Mutating a minibinder against a bacterial SpoVG family protein

The surface that this minibinder covered on its target, a bacterial SpoVG family protein, had two contrasting parts. Strands and loops displayed several arginines, while a helix offered a leucine surrounded by polar and charged side chains. All structures and outcomes here were computed rather than measured, so every statement about binding is a prediction from a modelled interface.

Target sequence: MVVKILPNDSGNPPGKLADAELHFDQEPLAGLKLIGFAVWERRGKPGRNVTFPARQYSVNGERRSFALLRPVTELTAQERLRELILAAYADHEADVAVAK

Starting binder: QSERERYRDKLRAILREFDESPSESARKIAAIFRRQARDADLDSAKDGKRFIYDFADMVPDTPDGNRFRSKMERFMKEAGDNPEAYKALLDLD

The predicted pose of the binder on its target:
Amino acid sequence: MVVKILPNDSGNPPGKLADAELHFDQEPLAGLKLIGFAVWERRGKPGRNVTFPARQYSVNGERRSFALLRPVTELTAQERLRELILAAYADHEADVAVAK
Amino acid sequence: QSERERYRDKLRAILREFDESPSESARKIAAIFRRQARDADLDSAKDGKRFIYDFADMVPDTPDGNRFRSKMERFMKEAGDNPEAYKALLDLD
Repeated sequence: MVVKILPNDSGNPPGKLADAELHFDQEPLAGLKLIGFAVWERRGKPGRNVTFPARQYSVNGERRSFALLRPVTELTAQERLRELILAAYADHEADVAVAK
Repeated sequence: QSERERYRDKLRAILREFDESPSESARKIAAIFRRQARDADLDSAKDGKRFIYDFADMVPDTPDGNRFRSKMERFMKEAGDNPEAYKALLDLD
């Protein structure tokens, strides 16, 4: 599995650093990708956040989200994937800096 | 005692219950909640409510996860839209 970083060169929406995709290379998912991840800068703070693909819906006028990729038994599964995406973004930044 | 400190103490009580659990899964829920709360951009009651909903959504359908979800739903009902309650998330560590 490979994390693809798609930089947000337009600057819209503000604060989005990149979109991210999971590209699968092992069966039964080989040749497929999961889209909808994003990397965000934090407002006025160091560090970054990752948002996962989710459906948006409303309950009594209040917006909620339902994650499409969910831990089955261990919340640490989500944390490991978050860290993998952040590491891929950091590698992308380093590669861009070296190429200049 | 300020409102922010009162809500912080309520959140700490919930998290301590999970920290003191014999279940490693329960202890990890509390630890990950603190780390993600520290990393979140919590500037408003809306942001704080969304953080708690999003975290509770990710917690697995296990006895520990369901108990954590229930405790957080009760906290949010009590806190309503009070920004001091959600700023208290930043004071957990």

The 93-residue binder used mainly its second and third helices and the adjoining loops. Its I32, F55 and P60 gathered around target L75. Binder D41, D43 and D47 formed salt bridges with target R43, while binder R35, K49 and D57 paired with target E79, E62 and R70, respectively. Each design was made from, and compared with, the best one so far, called the template.

The first design combined K49->L and D57->E in helix 3 and was predicted to bind more weakly. The original residues had formed salt bridges with target E62 and R70. Leucine cannot pair charges, and glutamate holds its charge farther out, but the design could not be placed reliably and neither mutation could be singled out.

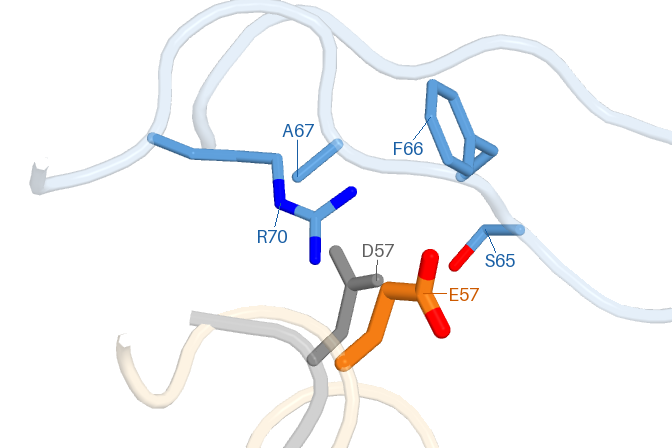
D57->E near target S65, F66 and R70, with the old side chain gray, the new one orange and target residues blue. Dashes in these pictures mark polar contacts in a single prediction; the text goes by what most predictions agree on, which may be fewer bonds.

M58->K, in helix 3, was predicted to be harmful. Methionine had rested against target A67, P71 and Q78. No dependable pose emerged with lysine, whose charge may have been costly to bury there.

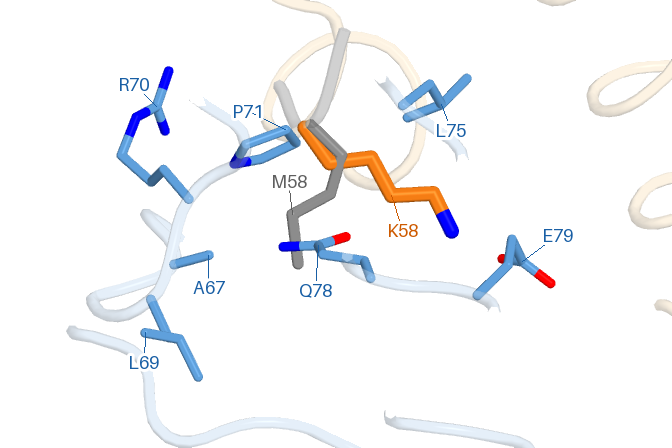
M58->K among target A67, P71, L75 and Q78.

With D41->Q and M58->W, predicted affinity fell. The loop aspartate had held target R43 through a salt bridge and hydrogen bonds. Losing that charge or crowding the methionine's site with tryptophan could have been responsible, though the new arrangement was uncertain.

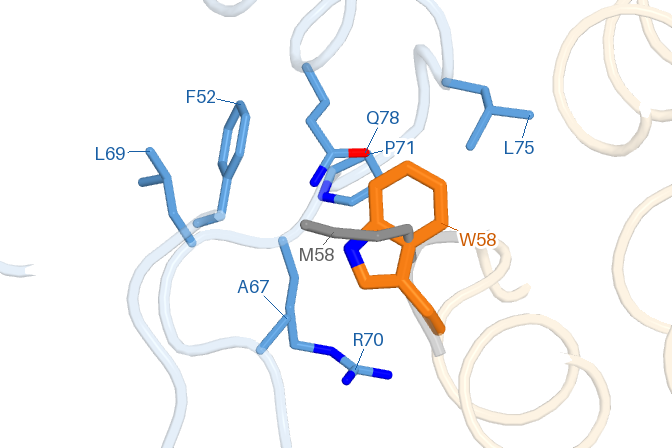
M58->W near target F52, A67, P71 and Q78.

Q36->R and D39->L, both in helix 2, made the modelled interaction much stronger. Arginine kept the glutamine's hydrogen bond to target Q78, lost its contacts with E79 and approached the like-charged R82. Leucine gave up a backbone hydrogen bond to target R42 and only grazed R42 and R48. These contacts did not explain the gain, and neither mutation was tested alone. This design became the template.

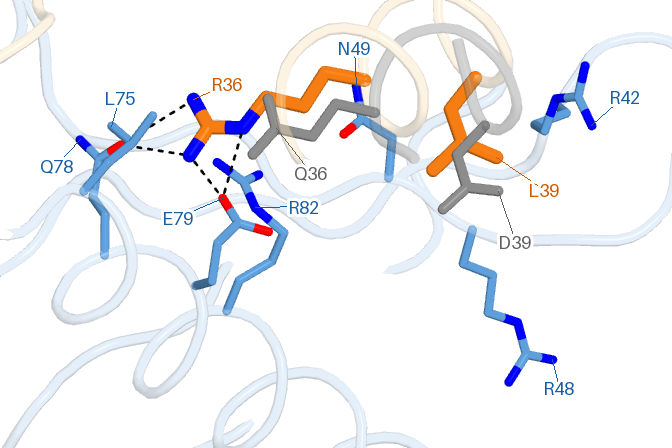
Q36->R and D39->L with target R42, R48, Q78, E79 and R82.

After R36->G, predicted affinity fell sharply. Glycine removed the side chain that had bonded to target Q78, and the binder found no convincing position. Its flexibility may also have loosened helix 2.

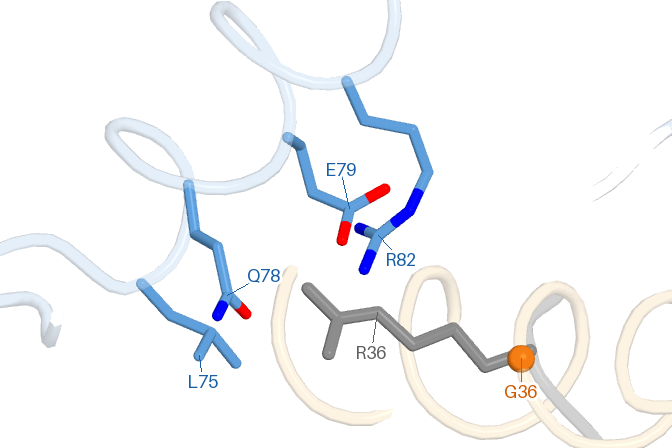
R36->G beside target Q78, E79 and R82.

The loop mutation D43->S was predicted to be harmful. Aspartate had only brushed target R43 in this template, and serine made no lasting contact. Binder L39 gained a backbone hydrogen bond to target R42, but binder D41 lost its bond to the backbone of target R43. The negative charge may have helped hold this loop near the arginines.

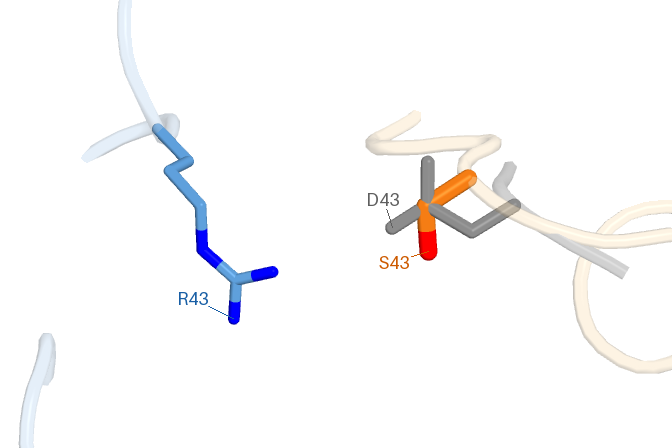
D43->S beside target R43.

The design carrying K87->L, in helix 5, was predicted to bind more tightly. Neither side chain touched the target consistently, although binder L39 now settled against target N49. The effect was presumably indirect, and the mutation joined the template.

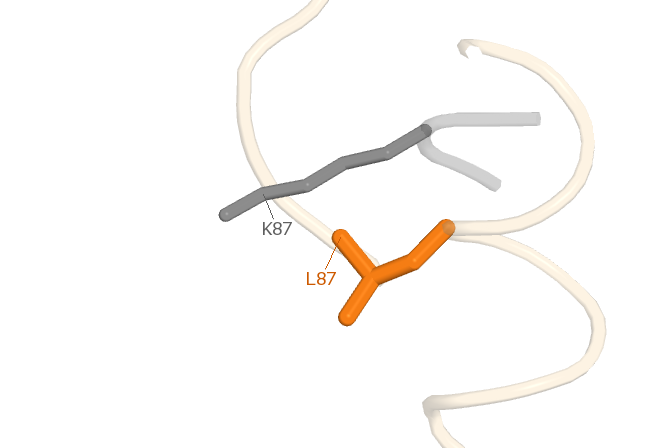
K87->L, with no target residue close enough to draw.

D61->L, in the loop after helix 3, made the modelled interaction much weaker. Aspartate had made only glancing contact with target V72, and the leucine design had no trustworthy pose. So slight a contact did not explain the loss; perhaps aspartate supported the loop's shape.

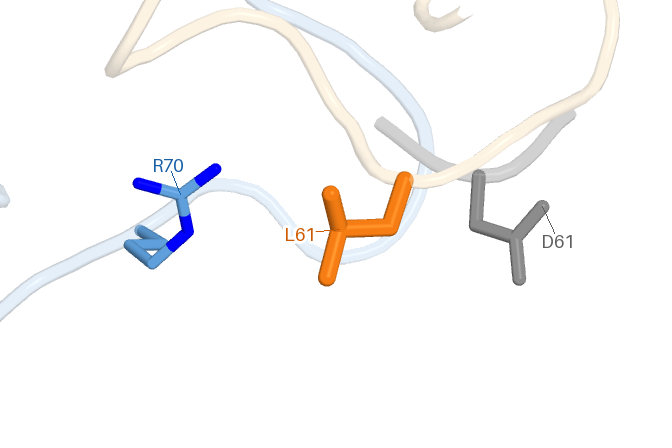
D61->L near target R70.

Pairing R36->E with D61->I was predicted to be very harmful. In this template, binder R36 formed a salt bridge with target E79 as well as bonding to Q78, so glutamate could have brought repulsion. The loop also lost its aspartate again, and with no settled pose the effects could not be separated.

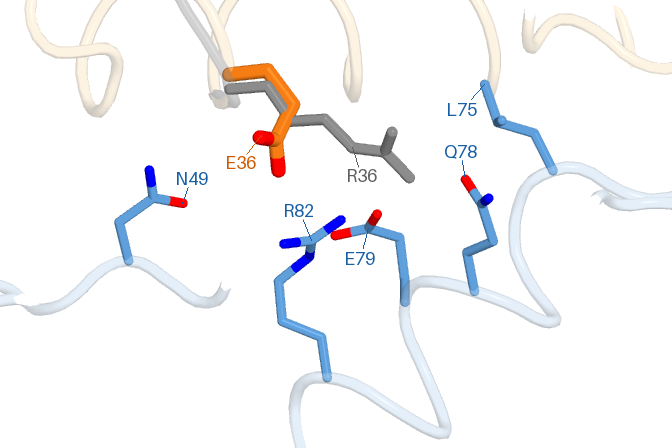
R36->E laid onto the earlier design's pose, near target Q78, E79 and R82.

With D54->K in helix 3, predicted affinity fell steeply. Aspartate had lain against target S65 and hydrogen-bonded to its backbone, whereas lysine scarcely reached it. Binder R50 also lost contact with target R63, and new contacts at binder L39 and M58 apparently did not compensate. A positive charge probably suited this arginine-rich strand poorly.

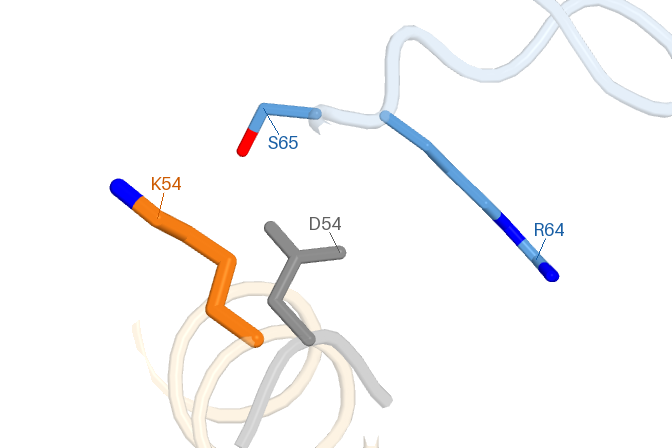
D54->K beside target R64 and S65.

The R36->H design was predicted to bind far more weakly. Histidine touched and hydrogen-bonded to target E79, but lacked arginine's salt bridge there and its bond to Q78. Binder D41 also lost a salt bridge with target R42. A shorter, mostly neutral side chain seemed a poor substitute for arginine's reach and charge.

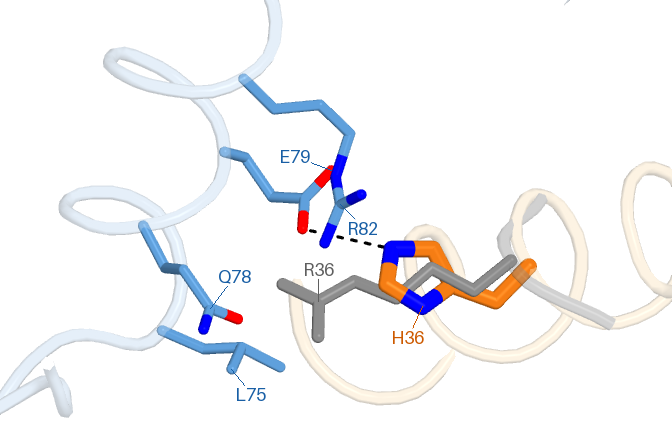
R36->H beside target Q78, E79 and R82.

R36->E together with A40->L greatly weakened the modelled interaction. Alanine, in helix 2, had lightly touched target N49, and the new design could not be positioned with confidence. Repulsion from target E79 was again plausible, as was crowding by the larger leucine.

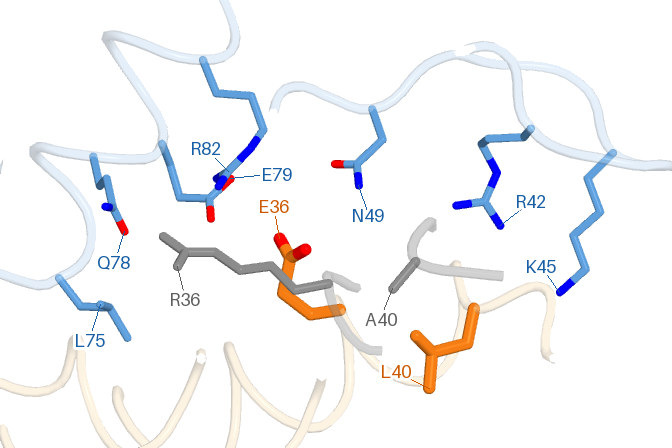
R36->E and A40->L with target R42, N49, Q78 and E79.

F55->W, in helix 3, was predicted to be very harmful. Phenylalanine had made a hydrophobic contact with target L75. Tryptophan yielded no reliable complex, possibly because its larger ring system did not fit the same space.

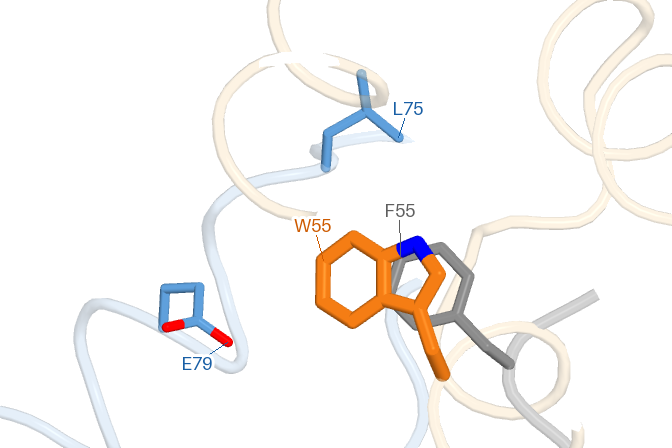
F55->W near target L75 and E79.

Combining L39->Q and D61->F lowered predicted affinity greatly. Glutamine exchanged leucine's packing against target G47 and N49 for a backbone hydrogen bond to R42, while phenylalanine leaned on target R70. Binder D54 meanwhile lost its hold on target S65, suggesting that the new contacts came at the expense of more useful ones.

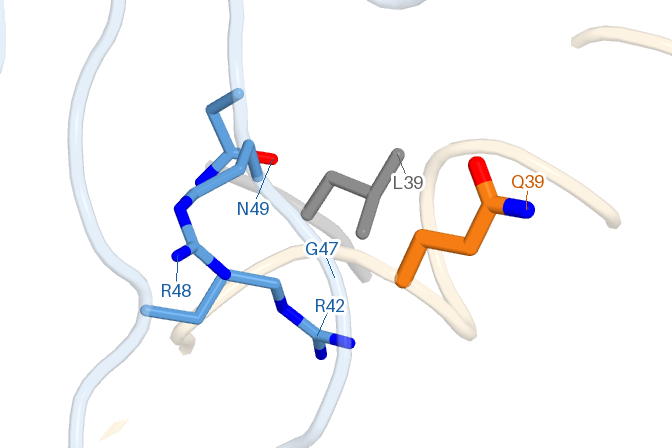
L39->Q among target R42, G47, R48 and N49.

The design with I32->K, in helix 2, was predicted to bind much more weakly. Isoleucine had nestled against L75, T76 and E79 of the target helix. Lysine gave no clear binding arrangement, which suggested that nonpolar packing mattered more here than a possible charge pair with target E79.

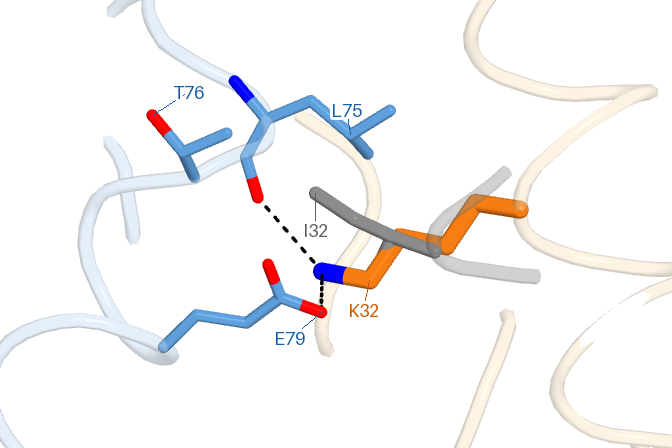
I32->K beside target L75, T76 and E79.

With K28->D in helix 2 and D54->E in helix 3, predicted affinity rose. Residue 28 touched target T76 before and after. Glutamate kept the contact and backbone hydrogen bond with target S65 and also reached R64, as binder R50 now did. The longer acid may have suited that strand, although its contribution was not isolated. Both mutations were carried forward.

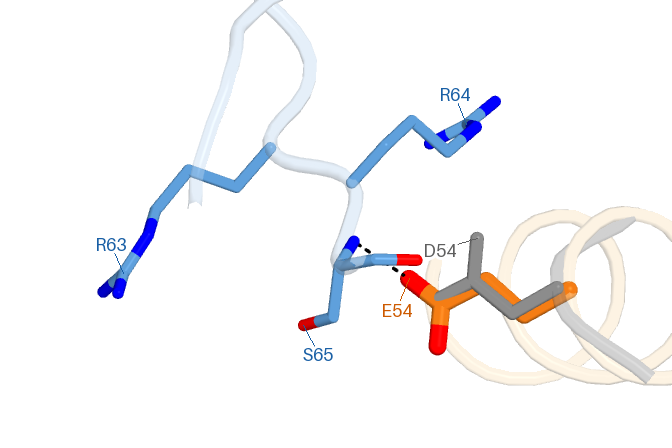
D54->E beside target R63, R64 and S65.

Y7->F, in helix 1, was predicted to be harmless, leaving modelled affinity about the same. Neither residue had a persistent target contact, and binder L39 lost its packing against target N49 without evident cost. The template kept its tyrosine.

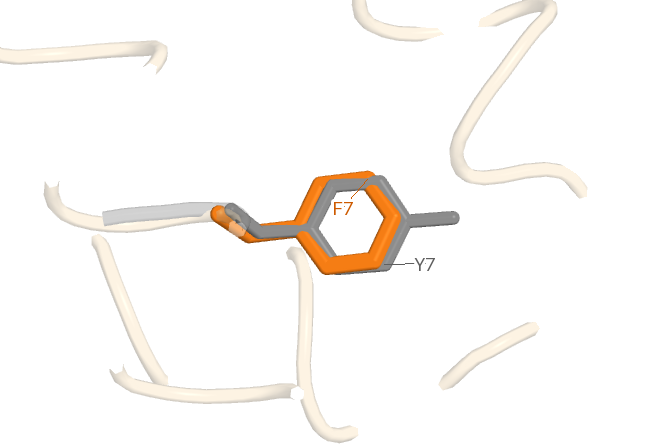
Y7->F, with no target residue near enough to show.

The best design overall carried K28->D, Q36->R, D39->L, D54->E and K87->L. It had a confidently modelled interface and was predicted to bind far more tightly than the starting binder.

Final binder: QSERERYRDKLRAILREFDESPSESARDIAAIFRRRARLADLDSAKDGKRFIYEFADMVPDTPDGNRFRSKMERFMKEAGDNPEAYLALLDLD

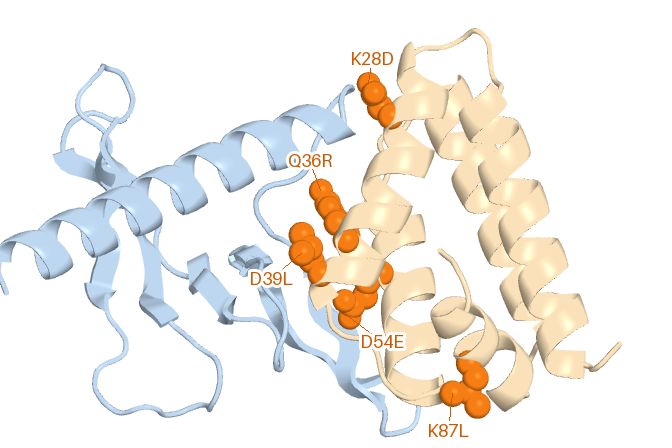
The whole final complex, with the target pale blue, the binder pale orange and side chains that differ from the start as orange spheres.

Against the target helix, the predictions favored nonpolar side chains of the existing size: binder I32 and F55 on target L75, with M58 nearby on the loop at target P71. Beside them, binder R35 and R36 paired with target E79. Position 36 appeared to need length and positive charge, since glycine and histidine both fared far worse than arginine.

Along the target's basic strands and loops, the predictions favored acids: binder D41 and D43 by target R42 and R43, E54 by target R64 and S65, and D57 by target R70. Support for D41, D57, D28, L39 and the longer acid at 54 came only from paired mutations. Binder D61 and L87 were also preferred despite little or no target contact. The changes to avoid, by these predictions, were lysine at binder positions 32, 54 or 58, extra bulk at 55, a hydrophobic residue at 61, and loss of the arginine at 36.